Engineer: An asparagine near the end of the target chain sits among the antibody's heavy-chain loops. The target is a DUF4351 domain-containing protein from Nostocales, possibly just one domain of it, and the binder is an Fv.

The target sequence is: MQIVTSWMQKGEKQGELKLLMRLLNRRLGEISPQLMGRIENLSTPELENLGEALLDFSSVADLEAWFENLS

The starting Fv is: VH: QVQLVQSGAEVKKPGASVKVSCKASGYTSKFHTDHWVRQAPGQGLEWMGRIKGYNGDIKYAPRLQDRVTMTRDTSTSTVYMELSSLRSEDTAVYYCARHVTPESYYWGQGTTVTVSS VL: DVVMTQSPLSLPVTLGQPASISCKSSQSLVEEYRPTLLNWFQQRPGQSPRRLIYEVSNRVSGVPDRFSGSGSGTDFTLKISRVEAEDVGVYYCMQGLGGLATFGQGTRLEIK

The two are predicted to dock like this:
Amino acid sequence: MQIVTSWMQKGEKQGELKLLMRLLNRRLGEISPQLMGRIENLSTPELENLGEALLDFSSVADLEAWFENLS
Amino acid sequence: QVQLVQSGAEVKKPGASVKVSCKASGYTSKFHTDHWVRQAPGQGLEWMGRIKGYNGDIKYAPRLQDRVTMTRDTSTSTVYMELSSLRSEDTAVYYCARHVTPESYYWGQGTTVTVSS
Amino acid sequence: DVVMTQSPLSLPVTLGQPASISCKSSQSLVEEYRPTLLNWFQQRPGQSPRRLIYEVSNRVSGVPDRFSGSGSGTDFTLKISRVEAEDVGVYYCMQGLGGLATFGQGTRLEIK
């Protein structure tokens, strides 16, 4: 049975967000409050896609392009 | 800076397929989206679909999804659009467009596809 | 499908006078935590389209400041404060809700 409680789902997203923000800061340096807010409001699948994409980021411009092309 | 060069004009019979290519040159981010848009003679623009450069994710316009296929070759920076079961109403100029940033939205020169018996 | 309806479809304008183009969507383009993906494109005679406005009101770099976009929800407007000869062409709005796009029918701007 693969029932996941809302608390487990919230905890997983918060853990993923925390790690992702550390990786982004290490890769790109300080992230603007505006971009940080956008990242915090991503869905869990979107956060995971960002986590994979950041391995190919060279600058904050790539993060911005990723957002522009999210849909 | 970025140029999109499309394959040449095509004349097709009803029921055939056409595959149009769009080659990108110049610097661009791998985080881009390639769109296909067509325009029948004297008519407006019709969005056909898009493919993402980074991961190949595709969405098609619902009206065309049974007949359109988009593919890419990342090694040659080329995207393709194939339209099958052609009809006379598919006669149009077919454009590719690449969207990278808000200001970086590039268009190919267009490819005329004529479907006639 | 989200249907985009432009008015007017034909817009003759005297040089130097303002022009206004309306674009209405069949459903709200608002998405939670996302910008509204409403674009305006210009297609001059014999040319490929180019984008003028993105996310409702942001001008693309290089687009003259006489062009402005506004609106929200389902109602959007492109304005040209003083029409010039080079503005002749067809103008399209386009929405991108849910990763699917649709264009309006186009508005042909002509100098009368």

How do they meet?

Analyst: All structures and binding effects here are computed estimates, with no experimental test behind them. Numbering runs sequentially along each chain, not by an antibody scheme. Your asparagine is target N69, on a largely helical, acidic surface followed by a short tail, L70 and S71. Heavy F31, T33 and V100 hydrogen-bond to it, CDR-H2 meets the tail, and CDR-L1 reaches target N41 and E46. Each mutant is compared with the baseline, the best design so far.

Engineer: What does light G96R do in CDR-L3?

Analyst: It is computed to be favorable and becomes the baseline. Glycine has no lasting contact with the target, whereas arginine forms a salt bridge with target E68 and a hydrogen bond to its backbone. A long, positive side chain seems to suit this acidic surface.

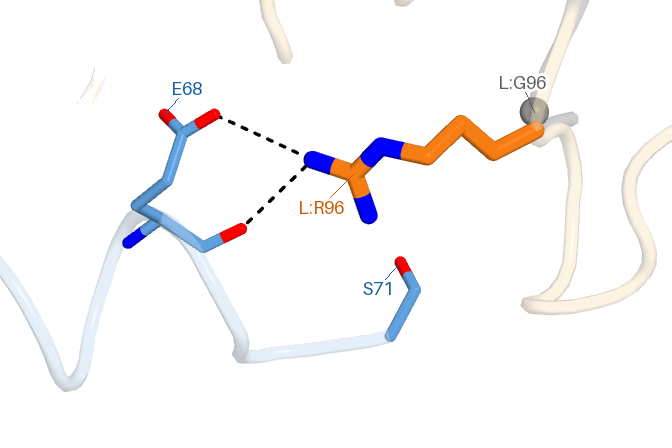
Light G96R is shown with target E68 and S71, with the old side chain gray, the new one orange and target residues blue. In every panel, a dashed line is a polar contact in that particular model; the description keeps to bonds found in a majority of the models.

Engineer: And heavy T33E, in CDR-H1?

Analyst: That swap is computed to be strongly unfavorable, so threonine stays. It hydrogen-bonds to target N69 through both backbone and side chain, while the mutant yields no reliable bound arrangement. Glutamate may bring negative charge too close to an already acidic helix.

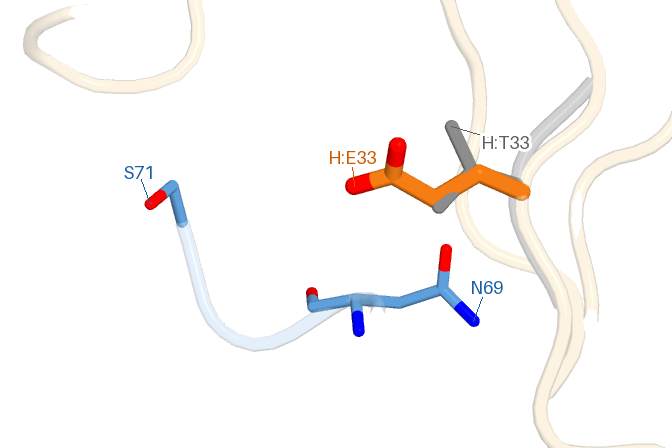
Heavy T33E is shown with target N69 and S71.

Engineer: How does light R34Y fare in CDR-L1?

Analyst: The computed effect is unfavorable, and the baseline holds. Arginine makes a salt bridge with target E46. Tyrosine hydrogen-bonds to that glutamate and rests against target L70, but these neutral contacts apparently fall short of replacing the charge pair.

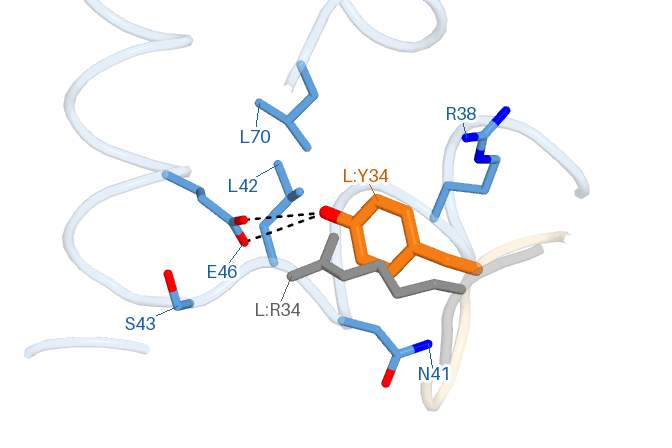
Light R34Y appears among target residues including N41, E46 and L70.

Engineer: What about heavy K30R in CDR-H1?

Analyst: It is computed to be about neutral, so lysine remains. Either side chain forms a salt bridge with target D56, which suggests that this spot accepts a positive group of either shape.

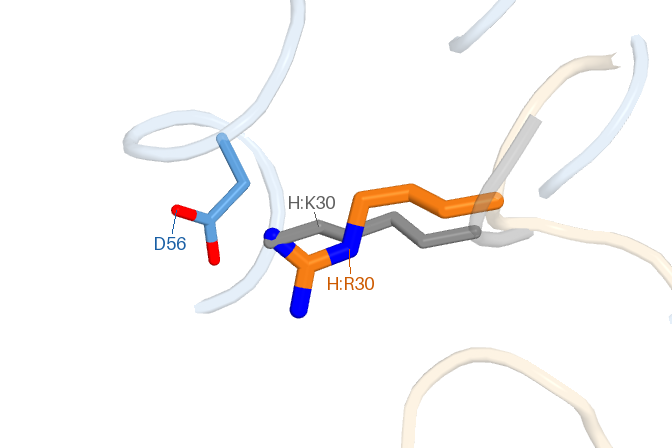
Heavy K30R is drawn beside target D56.

Engineer: What happens with light R34P?

Analyst: This mutant is computed to be unfavorable and is set aside. The salt bridge to target E46 disappears, and proline makes no consistent contact in its place. Proline could also constrain the loop, but the simplest reading is the loss it shares with tyrosine: neither offers a positive charge.

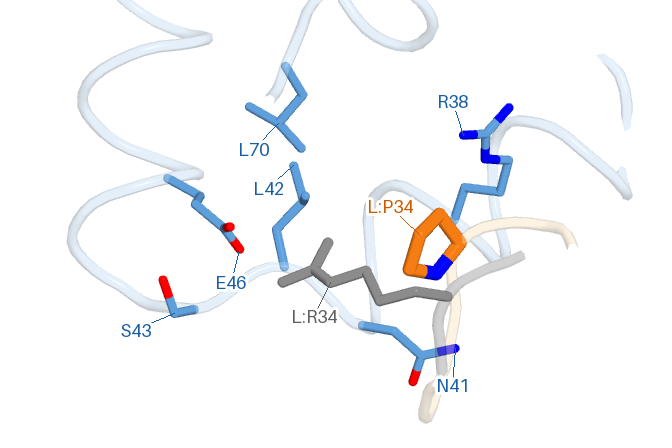
Light R34P is shown with target residues including R38, E46 and L70.

Engineer: Suppose heavy T101N in CDR-H3 comes with light Y33S in CDR-L1?

Analyst: Together they are computed to make little difference, and neither is kept. Heavy T101 lies against target A65, while asparagine only grazes target E68. Light S33 maintains the contact that tyrosine has with target N41, so an aromatic ring may be dispensable there, although the paired swaps could mask each other.

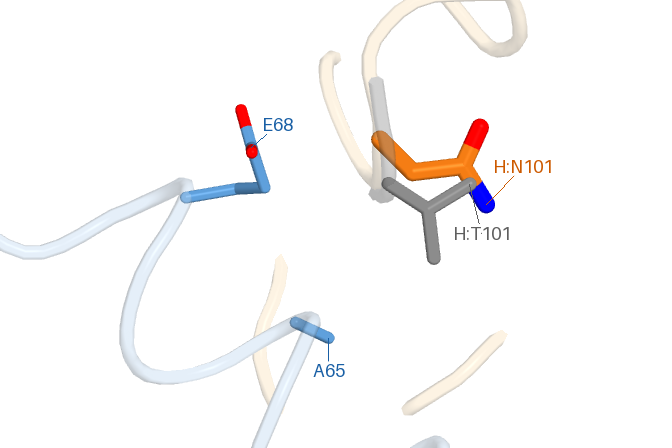
Heavy T101N is drawn with target A65 and E68.

Engineer: How about heavy D57E in CDR-H2?

Analyst: The swap is computed to be favorable and joins light G96R in the baseline. Glutamate keeps the charge and lengthens the side chain by one carbon. Neither residue makes a persistent contact with the target, so the contacts leave this gain unexplained.

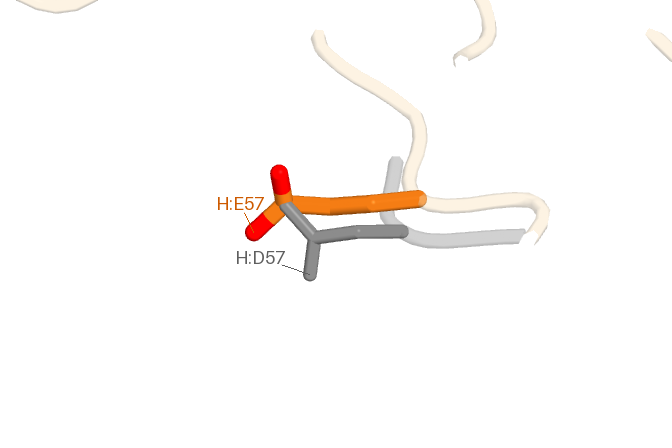
Heavy D57E is shown with no target residue close enough to draw.

Engineer: What is the prediction for heavy F31S in CDR-H1?

Analyst: It is computed to be highly unfavorable, and phenylalanine stays. Its ring nestles among target A53, D56, F57, D62, A65 and W66, while its backbone hydrogen-bonds to target N69. With serine, the antibody cannot be placed on the target with confidence. A small polar group presumably leaves this largely hydrophobic pocket unfilled.

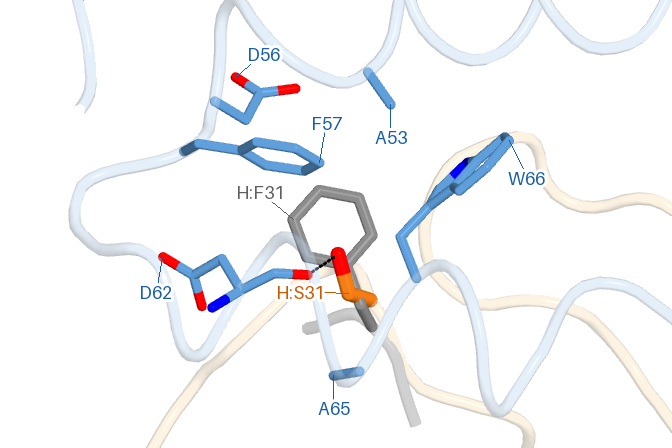
Heavy F31S appears with target A53, D56, F57, D62, A65 and W66.

Engineer: And heavy K52D, in CDR-H2?

Analyst: That is computed to be unfavorable, so lysine is retained. It donates hydrogen bonds to the backbone of target N69 and L70, whereas aspartate only brushes N69. The backbone bond from heavy F31 to target N69 goes too. Aspartate cannot donate to carbonyl oxygens, which probably contributes to the cost.

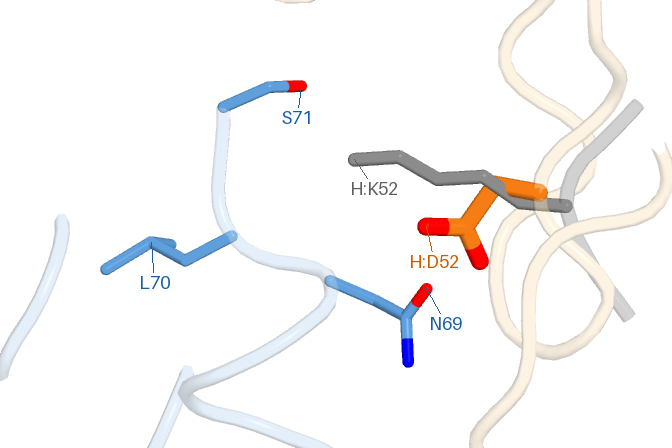
Heavy K52D is shown beside target N69, L70 and S71.

Engineer: What does heavy T33E do now that the baseline includes heavy D57E?

Analyst: Again it is computed to be strongly unfavorable and is dropped. Threonine's hydrogen bonds to target N69 give way to a complex with no dependable arrangement. The poor tolerance for glutamate appears to hold on both backgrounds.

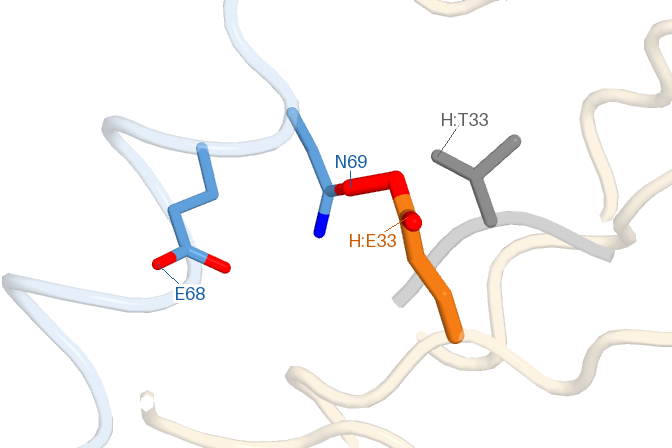
Heavy T33E is drawn with target E68 and N69.

Engineer: How does heavy H99S in CDR-H3 compare?

Analyst: It is computed to be favorable and is carried forward. Histidine leans on target E68 and hydrogen-bonds to both E68 and N69, while serine keeps only the bond to N69. Light R96 also gives up its salt bridge and hydrogen bond with target E68 and bonds to the backbone of target S71. The smaller residue may let the tail settle better, though the contacts alone do not establish why.

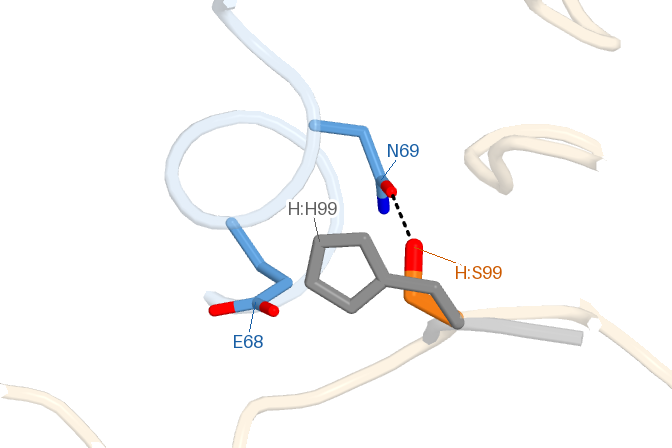
Heavy H99S appears beside target E68 and N69.

Engineer: What about heavy K52L together with light R96L?

Analyst: The pair is computed to be very unfavorable, leaving the baseline as it is. Heavy K52 loses its hydrogen bond to the backbone of target L70, and light R96 loses its bond to that of target S71. The heavy-chain leucine sits against S71, and the light-chain one scarcely reaches it. The tail seems to prefer hydrogen-bond donors, but the cost cannot be divided between the swaps.

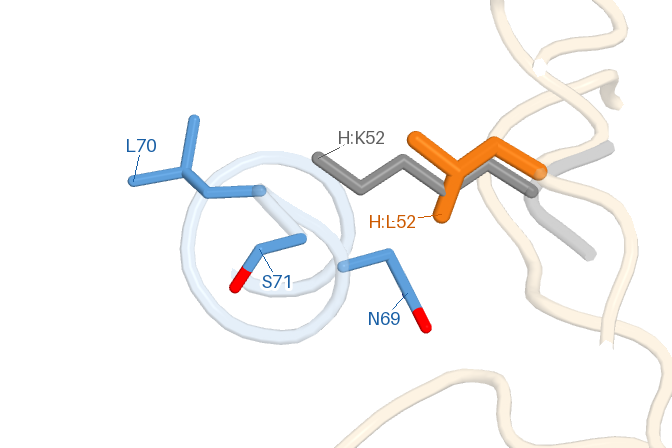
Heavy K52L is shown with target N69, L70 and S71.

Engineer: And heavy S29L with heavy T33I, both in CDR-H1?

Analyst: This mutant is computed to be unfavorable by a wide margin, and neither swap is kept. Serine's hydrogen bond to target D62 becomes leucine packing against target A61 and D62. Isoleucine touches target N69 without threonine's hydrogen bonds. Elsewhere, heavy S99 gains a bond to target E68, and heavy F31 loses contact with target D56. Trading polar bonds for packing plausibly hurts, though either swap could dominate.

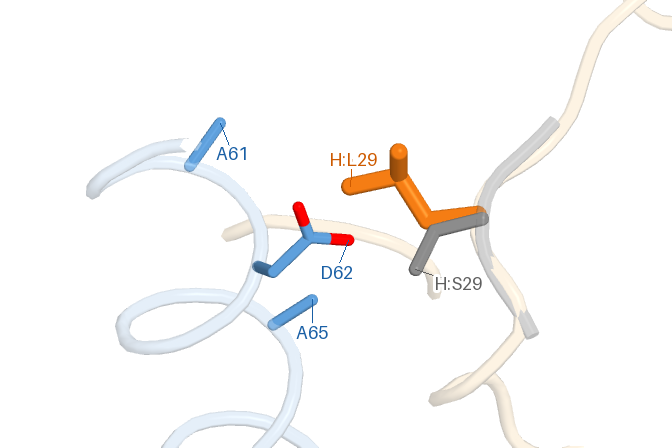
Heavy S29L is drawn with target A61, D62 and A65.

Engineer: What comes of heavy S29F plus heavy P102K in CDR-H3?

Analyst: A strongly unfavorable effect is computed, so the baseline stands. Phenylalanine loses serine's bond to target D62 and finds no stable replacement. Proline fits against target E64 and E68; lysine still touches E68 but brings its positive charge near target R38. The lost bond, the repulsion or both may be responsible.

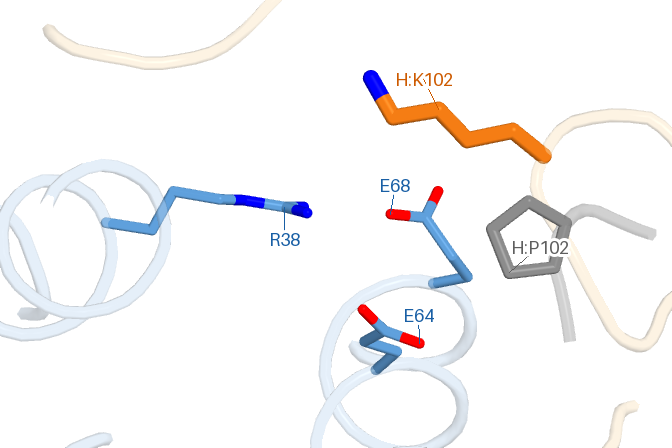
Heavy P102K appears with target R38, E64 and E68.

Engineer: How about heavy R50S in CDR-H2 with heavy T101F?

Analyst: They are computed to be highly unfavorable together and are left out. In the baseline, arginine hydrogen-bonds to the backbone of target S71 and threonine rests on target A65. The mutant has no trustworthy placement. Losing a donor at the tail or crowding the helix with a ring could each matter, but neither is isolated.

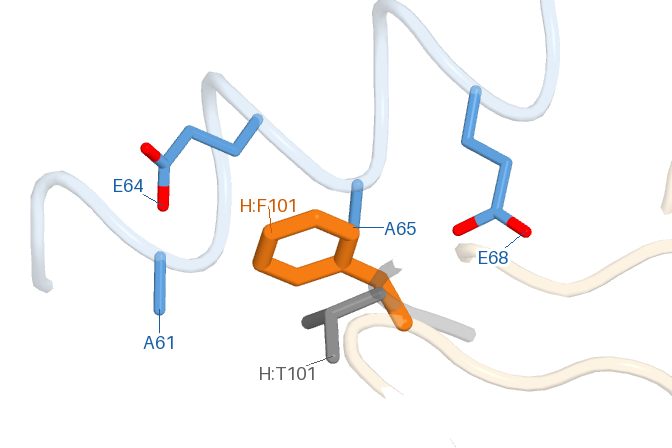
Heavy T101F is shown with target A61, E64, A65 and E68.

Engineer: What does heavy T33R do?

Analyst: It is computed to be roughly neutral, so threonine stays. Arginine keeps a side-chain hydrogen bond to target N69, loses the backbone one and lies along target E68. Heavy S99 and V100 lose their bonds to N69, and heavy K52 trades its bond to target L70 for contact with N69. In return, heavy T101 reaches target A61 and light R96 bonds to the backbone of target E68. Since a long side chain fits, glutamate's problem is more likely charge than size.

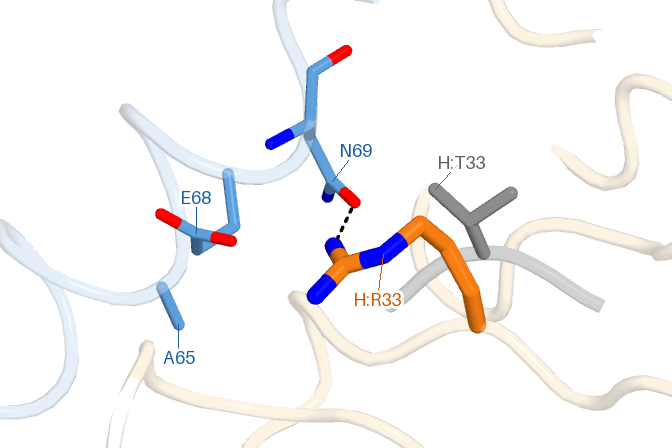
Heavy T33R is drawn beside target A65, E68 and N69.

Engineer: And heavy S104E in CDR-H3 with light Y33N?

Analyst: The combination is computed to be favorable, and both swaps enter the baseline. Neither serine nor glutamate at heavy 104 steadily engages the target, and light N33 only skims target N41, where tyrosine sits against it. Meanwhile heavy S99 gains a backbone hydrogen bond to target N69, and heavy T101 gains contact with target E64. The benefit may come indirectly through the seating of CDR-H3, but neither swap can be credited alone.

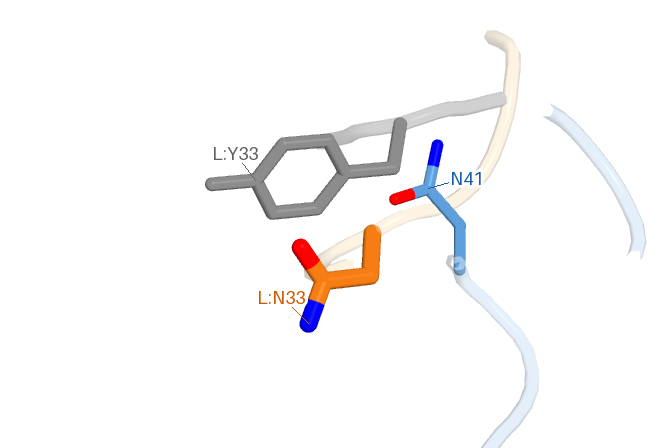
Light Y33N appears with target N41.

Engineer: From there, what about light N33I?

Analyst: Essentially no change is computed, and asparagine remains. Isoleucine makes fuller contact with target N41, while light R96 stops resting against target S71. Light 33 appears to tolerate quite different side chains.

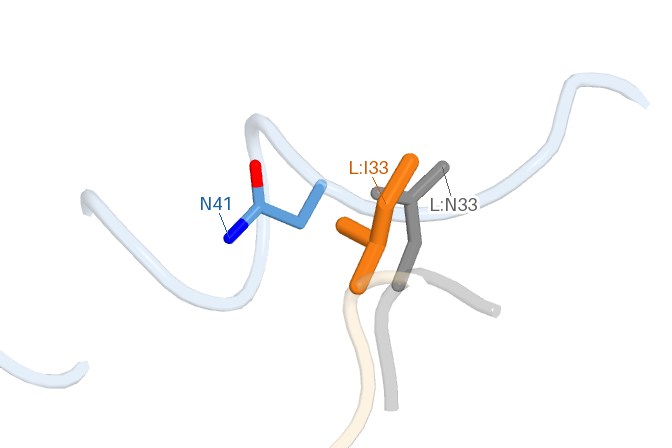
Light N33I is shown beside target N41.

Engineer: Which design ranks best overall?

Analyst: The one carrying heavy D57E, H99S and S104E with light Y33N and G96R. It is computed to be far more favorable than the start, and its interface is predicted with confidence.

Its sequence is: VH: QVQLVQSGAEVKKPGASVKVSCKASGYTSKFHTDHWVRQAPGQGLEWMGRIKGYNGEIKYAPRLQDRVTMTRDTSTSTVYMELSSLRSEDTAVYYCARSVTPEEYYWGQGTTVTVSS VL: DVVMTQSPLSLPVTLGQPASISCKSSQSLVEENRPTLLNWFQQRPGQSPRRLIYEVSNRVSGVPDRFSGSGSGTDFTLKISRVEAEDVGVYYCMQRLGGLATFGQGTRLEIK

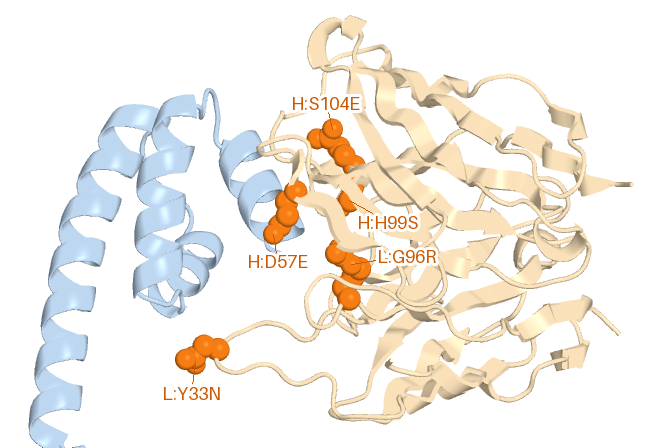
The whole final complex shows the target in pale blue and the binder in pale orange, with side chains that differ from the start as orange spheres.

Engineer: So what does this target want from a binder?

Analyst: The predictions favor an aromatic anchor at heavy F31, in the pocket by target F57 and W66, and hydrogen bonds around target N69 from heavy T33, a small polar heavy S99 and the backbones of heavy F31 and V100. They favor positive donors along the target's tail, at heavy R50, heavy K52 and light R96, and positive partners for target D56 and E46, at heavy 30 and light 34. Compact residues at heavy 29, 101 and 102 look suitable, though that evidence, like that for heavy R50, comes from paired swaps. Light 33 is permissive, and the glutamates at heavy 57 and 104 are retained without a direct contact to explain them.

The predictions argue against acids at heavy 33 or 52, shrinking the anchor to serine, removing the charge at light 34, and replacing hydrogen-bonding side chains with hydrophobic ones. Even on this acidic target, positive charge seems to need a suitable partner, and may be best kept away from target R38.